Antibody Fv design against a Dabb family protein

Target, a Dabb family protein from Acidimicrobiia bacterium: MIRHCVLFKWNDEVDDAKRAAFLEGLAELLETHEAVRSYAHGADAAINAGNHDYAVTVDFDDEAGFVSYRDDAGHQAFIASRVRPILAERAAVQFEY

Starting Fv, numbered sequentially along each chain: VH: EVQLQQSGAELVKPGASVKLSCTASGFTFTNYAVHWVKQRPEKGLEWIGRILSEGGLTKYDPKFQDKATITADTSSNTAYLQLSSLTSEDTAVYYCAGGLLFRRAYWGQGTTLTVSS VL: DIQMTQSPASLSASVGETVTITCRASGNIKNRLAWYQQKQGKSPQLLVYNAKSLADGVPSRFSGSGSGTQYSLKINSLQPEDFGSYYCQHTYEKPWTFGGGTKLEIK

The two are predicted to dock like this:
Amino acid sequence: MIRHCVLFKWNDEVDDAKRAAFLEGLAELLETHEAVRSYAHGADAAINAGNHDYAVTVDFDDEAGFVSYRDDAGHQAFIASRVRPILAERAAVQFEY
Amino acid sequence: EVQLQQSGAELVKPGASVKLSCTASGFTFTNYAVHWVKQRPEKGLEWIGRILSEGGLTKYDPKFQDKATITADTSSNTAYLQLSSLTSEDTAVYYCAGGLLFRRAYWGQGTTLTVSS
Amino acid sequence: DIQMTQSPASLSASVGETVTITCRASGNIKNRLAWYQQKQGKSPQLLVYNAKSLADGVPSRFSGSGSGTQYSLKINSLQPEDFGSYYCQHTYEKPWTFGGGTKLEIK
Repeated sequence: MIRHCVLFKWNDEVDDAKRAAFLEGLAELLETHEAVRSYAHGADAAINAGNHDYAVTVDFDDEAGFVSYRDDAGHQAFIASRVRPILAERAAVQFEY
Repeated sequence: EVQLQQSGAELVKPGASVKLSCTASGFTFTNYAVHWVKQRPEKGLEWIGRILSEGGLTKYDPKFQDKATITADTSSNTAYLQLSSLTSEDTAVYYCAGGLLFRRAYWGQGTTLTVSS
Repeated sequence: DIQMTQSPASLSASVGETVTITCRASGNIKNRLAWYQQKQGKSPQLLVYNAKSLADGVPSRFSGSGSGTQYSLKINSLQPEDFGSYYCQHTYEKPWTFGGGTKLEIK
């Protein structure tokens, strides 16, 4: 199994409408992509200061599943239209488990 | 195991409103869209709409825009379908569905609504 | 909105036969199509998603095919437990409309 983890920090352009657009696009992508086995996402719980703002995890059977997701045209369009315009920082890791 | 448990059958009069519930167990409700589907024998399955409970974001089929209101309570892992100004056309079984609808879909058992004078 | 035309509306077949159910979309849905089975008195269950991918636990005698506006569900070597209703649904854009359904009766 491959777990893909992404952390986002939002920039000053973020607002309620853009958060809603991000959430809607993310849900559409994760509900419909054939390689996605499971997922979880959410805003930072504000337990510690200095954290990123939003996290996404997505599970795949293998590396090929992750690559299919990464290179998917819908995924790339989502990133370009709903993430990049509000993004200050991004961090990611994929680990086997 | 993920389960969607729906509220019991309802018998209501025309003109009233009703609120149907769908409670999730075995997963975090805020991570998934919850969809509502209507079924009448002659009409098959009809998609009503869905809610993204994290943001309270809804989408409806235009046919149901003025009939249905979908809400969620994340503290109780429960989604709701409210139907207003009931008529005999609203007599149906109503399903909720959640999780990964396309890889591993979870459906509630359905709630029968009967609108009768 | 994209409409789904499903055929046939009803179908009778014997155990061991192969049957095919079809759906046509009013516009290109780019393989965003699901197939459901619904047995009498039960909720729908997912068989196929994204036109060709089998849902978890679905027997390999089920297969989906198609592209663009034309899609099919094939059931090989029909079993007694396969009787019931079958629905397609596109998931390309909201609203996610269903086909009219196919009632499969087995003798």

Every structure and outcome here comes from computational prediction, and none from an assay.

1. The predicted interface for heavy-chain Leu100→Ile is better than that of the starting design. The start has no reliable pose, whereas this candidate rests Ile100, in CDR-H3, against target Ser38 and Tyr39. Isoleucine branches close to the backbone and favors an extended conformation, which may suit a position beside a target strand. This candidate becomes the parent.

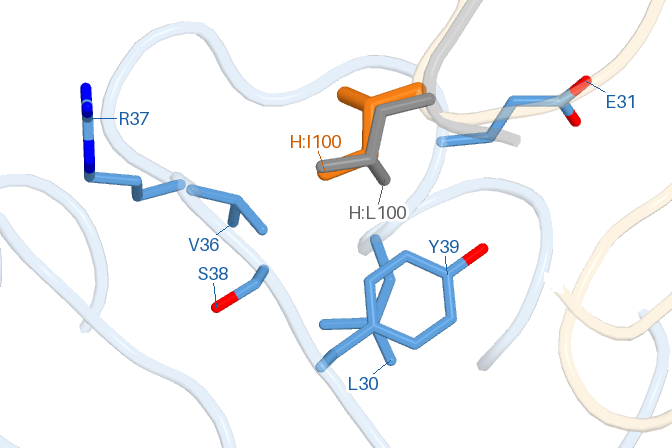
Heavy-chain Leu100→Ile near target Ser38 and Tyr39, with the old side chain gray, the new one orange and target residues blue. Here and below, any dashes link polar atoms that lie close in one sampled model; the description keeps to bonds found in a majority of the models.

2. Heavy-chain Thr30→Asn, Leu52→Tyr and Leu101→Asn together are predicted to be better. In CDR-H2, Leu52 lies against target Glu24 and Ala27; Tyr52 reaches target Ala27, Glu31, Tyr39 and His41, and hydrogen-bonds to the histidine. Heavy-chain position 101 trades packing against target Glu31 for a hydrogen bond to its backbone, while position 30 makes no lasting contact. The pose shifts, and heavy-chain Arg50 gains a salt bridge to target Glu31. The new polar contacts plausibly help, though no mutation is isolated. All three carry forward.

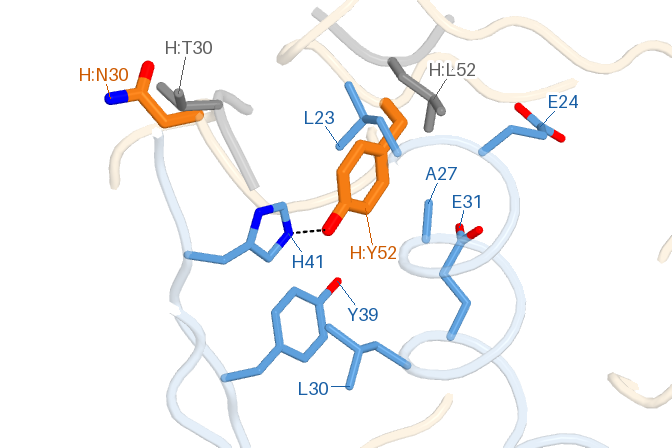
Heavy-chain Leu52→Tyr and Thr30→Asn, with target Ala27, Glu31, Tyr39 and His41.

3. Relative to the parent, heavy-chain Tyr52→Arg with light-chain Thr91→Leu is expected to bind far worse. No dependable pose remains. Light-chain Thr91 only grazes target Thr32 in the parent, so replacing the well-packed tyrosine ring with a flexible, charged side chain seems the likelier cause. The parent stays.

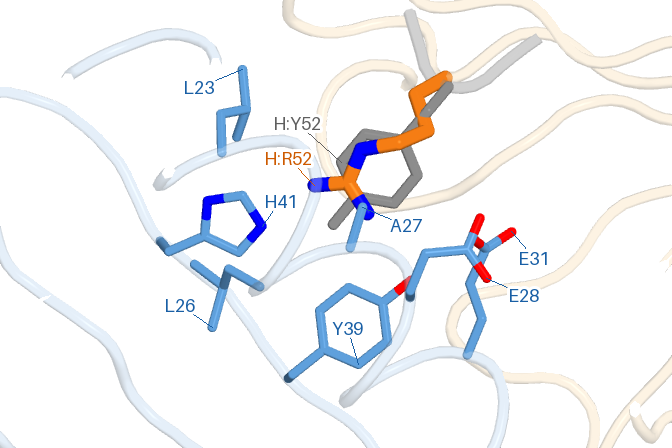
Heavy-chain Tyr52→Arg laid onto the parent's pose, with target Ala27, Glu31, Tyr39 and His41.

4. With heavy-chain Tyr52→Trp and Arg103→Ala, modelled recognition of the target is far poorer than in the parent. The placement is again uncertain. Tryptophan is aromatic but bulkier and lacks tyrosine's hydroxyl, so it may fit badly beside target His41. Heavy-chain Arg103 only brushes target Asp61 in the parent, although its removal could contribute. Neither mutation is kept.

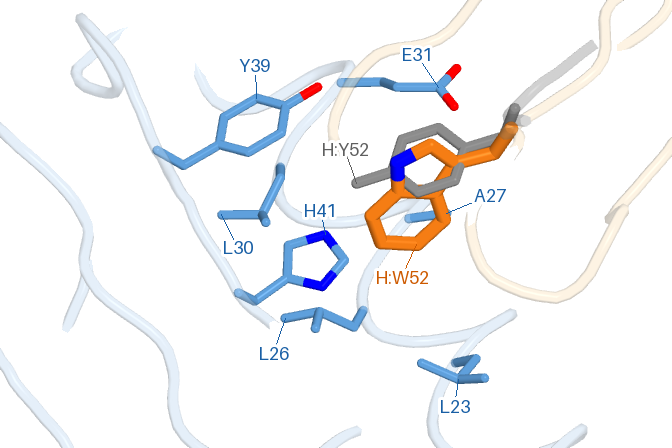
Heavy-chain Tyr52→Trp among target Ala27, Tyr39 and His41.

5. For heavy-chain Asn31→Gln with light-chain Thr91→Tyr and Lys94→Tyr, the computed result is a large loss of binding. The candidate has no trustworthy pose. In the parent, light-chain Lys94 forms salt bridges with target Glu28 and Glu31, and heavy-chain Asn31 hydrogen-bonds to target Tyr39 and His41. Losing a positive charge beside the acidic helix is a plausible cause, but the three effects cannot be separated. The parent is retained.

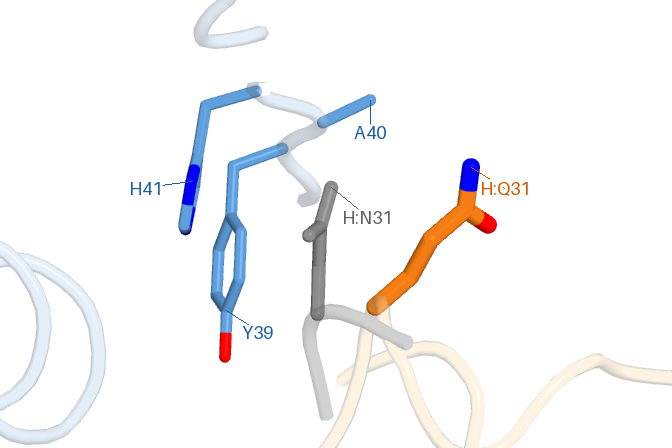
Heavy-chain Asn31→Gln laid onto the parent's pose, beside target Tyr39, Ala40 and His41.

6. The predicted interface for heavy-chain Tyr52→Glu with light-chain Asn50→Gln is far worse than the parent's. No clear pose emerges. Glutamate removes the ring and would put negative charge near target Glu31, while the longer glutamine may disrupt light-chain Asn50's hydrogen bond to the backbone of target Glu34. Both are dropped.

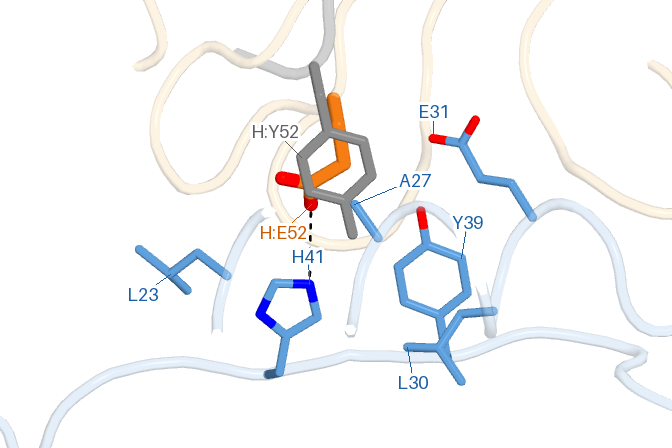
Heavy-chain Tyr52→Glu, with target Ala27, Glu31 and His41.

7. For heavy-chain Asn31→Gln and Ala33→Phe, the prediction is better binding. In CDR-H1, Ala33 scarcely reaches target Glu31, whereas Phe33 lies against both Ala27 and Glu31, probably filling space along the target helix. Heavy-chain Gln31 keeps the hydrogen bonds to target Tyr39 and His41 but packs less widely. As the pose shifts, heavy-chain His35 gains a hydrogen bond to target Glu31 and the heavy-chain Ile100 backbone gains one to target Tyr39, while heavy-chain Asn101 loses its bond to the Glu31 backbone. Both mutations enter the parent.

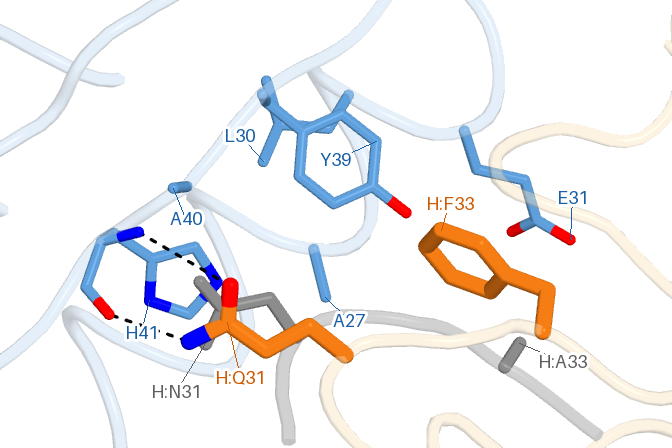
Heavy-chain Asn31→Gln and Ala33→Phe, with target Ala27, Glu31, Tyr39 and His41.

8. Relative to the parent, heavy-chain Arg103→Thr is expected to bind about the same. The arginine hydrogen-bonds to the backbone of target Thr32 and Glu34, while threonine makes no persistent contact. Those bonds apparently add little, perhaps because ordering a long, flexible side chain offsets their benefit. The parent keeps arginine.

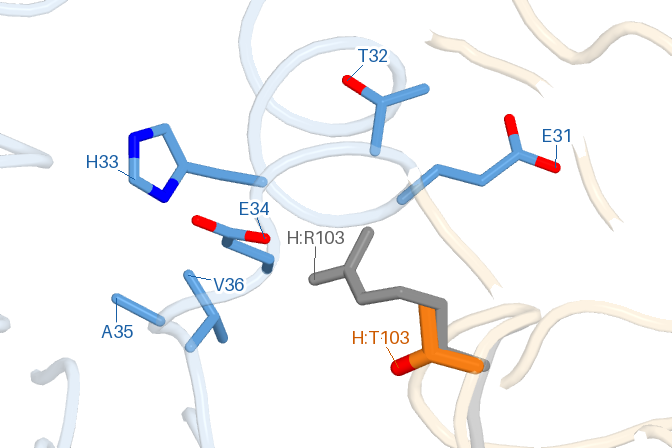
Heavy-chain Arg103→Thr beside target Thr32 and Glu34.

9. With heavy-chain Arg50→Glu, Gly55→Asn and Arg103→Met, predicted recognition is far poorer than in the parent. Heavy-chain Arg50 pairs with target Glu28 and Glu31; glutamate loses both salt bridges and sets a like charge beside Glu31. This reversal probably dominates, since heavy-chain position 55 still only skims target Leu23, and Met103, at a position that tolerates threonine, rests against target Thr32 and Glu34. None is kept.

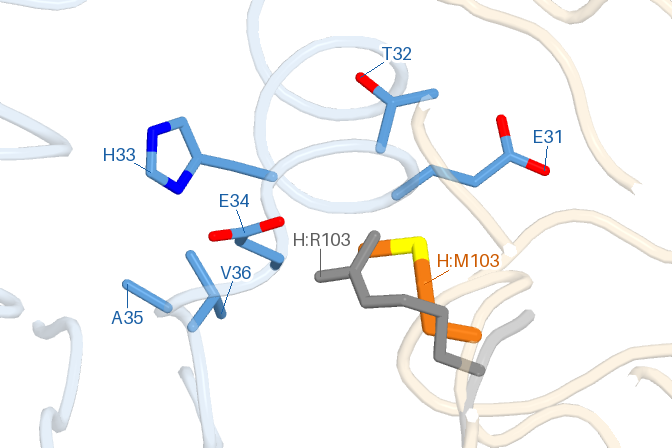
Heavy-chain Arg103→Met beside target Thr32 and Glu34.

10. For heavy-chain Ala105→Phe with light-chain Arg32→Lys, the computed result is a gain in binding. Heavy-chain position 105 has no stable target contact before or after, and light-chain position 32 only grazes target Thr32 either way. Elsewhere, heavy-chain Glu54 meets target His41, heavy-chain Arg103 moves against the like-charged target Arg37, and heavy-chain Gln31 loses its backbone hydrogen bond to target Tyr39. These contacts do not readily explain the gain. Both mutations carry forward.

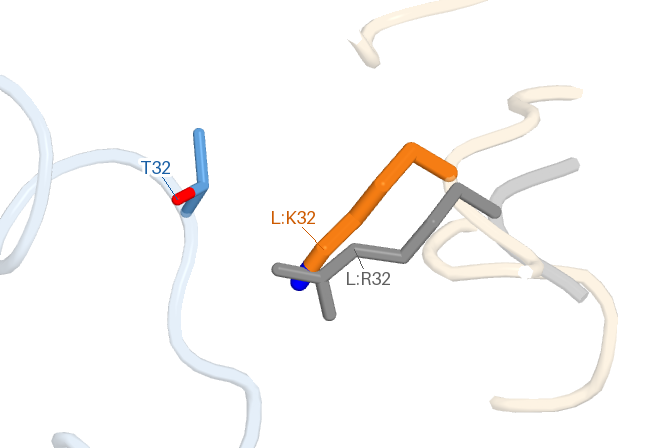
Light-chain Arg32→Lys near target Thr32.

11. The predicted interface for heavy-chain Glu54→Phe and Phe102→Ile is about equal to the parent's. Phe54 covers the same target residues as the glutamate, Leu23 and His41. Heavy-chain Ile102 replaces a glancing contact with a backbone-to-backbone hydrogen bond to target Glu31 and packing against target Thr32. Heavy-chain Gln31 also regains its bond to target Tyr39, yet the added contacts bring no clear advantage. The parent stays.

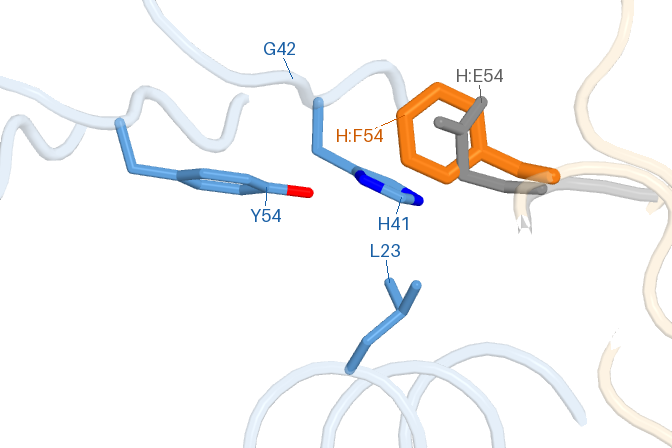
Heavy-chain Glu54→Phe, with target Leu23 and His41.

12. Heavy-chain Glu54→Phe, Gly56→Leu and Phe102→Ile are predicted to make little difference. Positions 54 and 102 behave as in the previous candidate, and Leu56, like the glycine, finds no lasting target contact. Comparing the two candidates suggests that the extra hydrophobic side chain is roughly neutral. None is adopted.

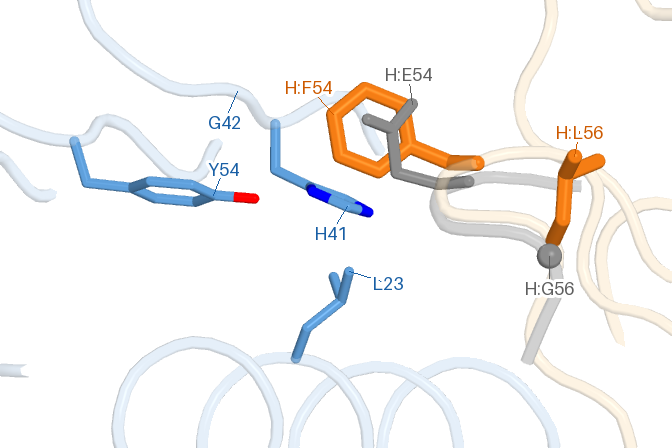
Heavy-chain Glu54→Phe and Gly56→Leu, with target Leu23 and His41.

13. Relative to the parent, heavy-chain Phe29→Trp with Arg50→Lys is expected to bind worse. Lys50 preserves the salt bridges to target Glu28 and Glu31, but light-chain Lys94 loses both of its own, and light-chain Trp96 leaves target Glu31. Arginine's broad charged group may help organize this cluster. Heavy-chain Trp29, which loses a faint contact with target Ser38, could also be responsible. The parent is retained.

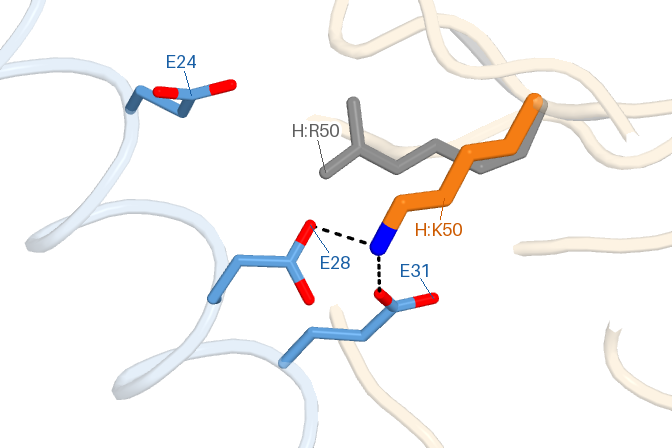
Heavy-chain Arg50→Lys, with target Glu24, Glu28 and Glu31.

14. With heavy-chain Tyr32→Phe and Lys59→Tyr, modelled recognition is poorer than in the parent. Lys59 sits loosely by target Glu24 and Glu28; tyrosine gains a hydrogen bond to Glu24 but gives up the complementary charge. Light-chain Lys94 loses its salt bridge to target Glu31, and heavy-chain Phe32 loses a marginal contact with target Tyr39. These losses may outweigh the new bond. Both mutations are dropped.

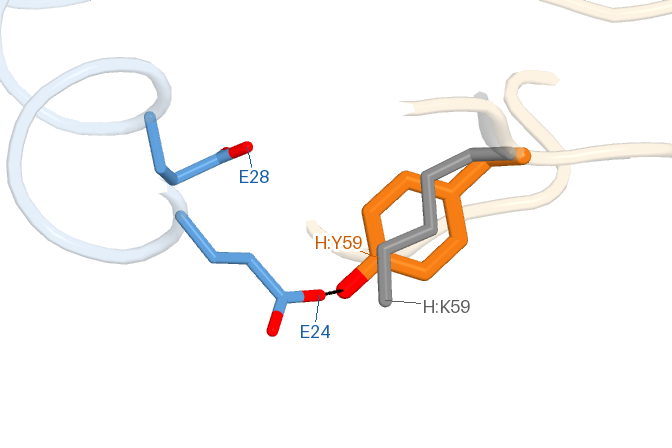
Heavy-chain Lys59→Tyr near target Glu24 and Glu28.

15. For heavy-chain Tyr32→Phe and Leu57→Asp, the computed result is a loss of binding. Leu57 lies against target Leu23 and Glu24; aspartate gives up the leucine contact and brings negative charge near target Glu24 and Glu28. Repulsion is a reasonable explanation, but Tyr32→Phe is shared with the previous candidate and may carry its own cost. The parent stays.

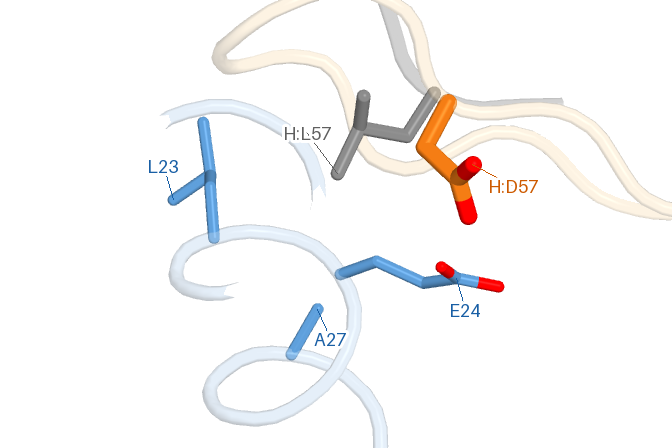
Heavy-chain Leu57→Asp, with target Leu23, Glu24 and Ala27.

The best design is candidate 10, which has a confidently modelled interface and is predicted to bind far better than the start: VH: EVQLQQSGAELVKPGASVKLSCTASGFTFNQYFVHWVKQRPEKGLEWIGRIYSEGGLTKYDPKFQDKATITADTSSNTAYLQLSSLTSEDTAVYYCAGGINFRRFYWGQGTTLTVSS VL: DIQMTQSPASLSASVGETVTITCRASGNIKNKLAWYQQKQGKSPQLLVYNAKSLADGVPSRFSGSGSGTQYSLKINSLQPEDFGSYYCQHTYEKPWTFGGGTKLEIK

It carries heavy-chain Thr30→Asn, Asn31→Gln, Ala33→Phe, Leu52→Tyr, Leu100→Ile, Leu101→Asn and Ala105→Phe, plus light-chain Arg32→Lys.

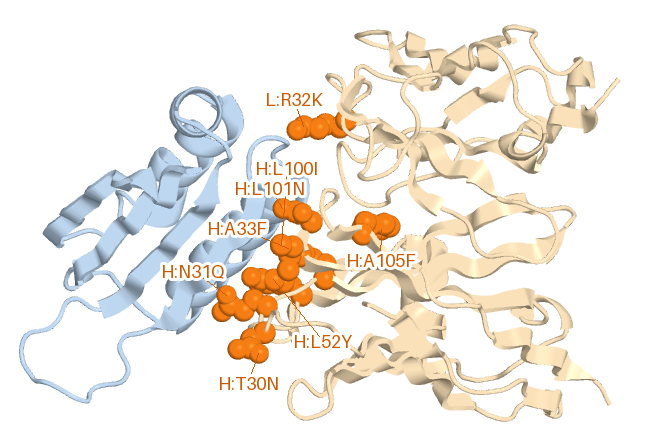
The whole final complex, with the target pale blue, the binder pale orange and side chains that differ from the start as orange spheres.

The predictions favor a binder that meets this target's acidic helix with positive charge and aromatic packing. Heavy-chain Arg50 and light-chain Lys94 pair with target Glu28 and Glu31, while heavy-chain Phe33, heavy-chain His35 and light-chain Trp96 surround target Glu31. Hydrophobic heavy-chain Leu57 covers target Leu23.

Along the target strand, they favor branched, hydrophobic heavy-chain Ile100 against target Ser38 and Tyr39, the only gain traced to a single mutation. Target His41 takes hydrogen bonds from heavy-chain Gln31 and Tyr52, whose ring also reaches target Ala27. Small polar residues hold the edge: heavy-chain Asn101 bonds to the target Val36 backbone, and light-chain Asn50 to that of target Thr32.

The predictions argue against acidic residues at heavy-chain positions 50, 52 and 57, and against replacing heavy-chain Tyr52, heavy-chain Arg50 or light-chain Lys94. Heavy-chain Tyr32 and Lys59 also merit caution, although all these warnings rest on combined mutations. Heavy-chain positions 54, 56, 102 and 103 tolerate some substitution, with no predicted gain.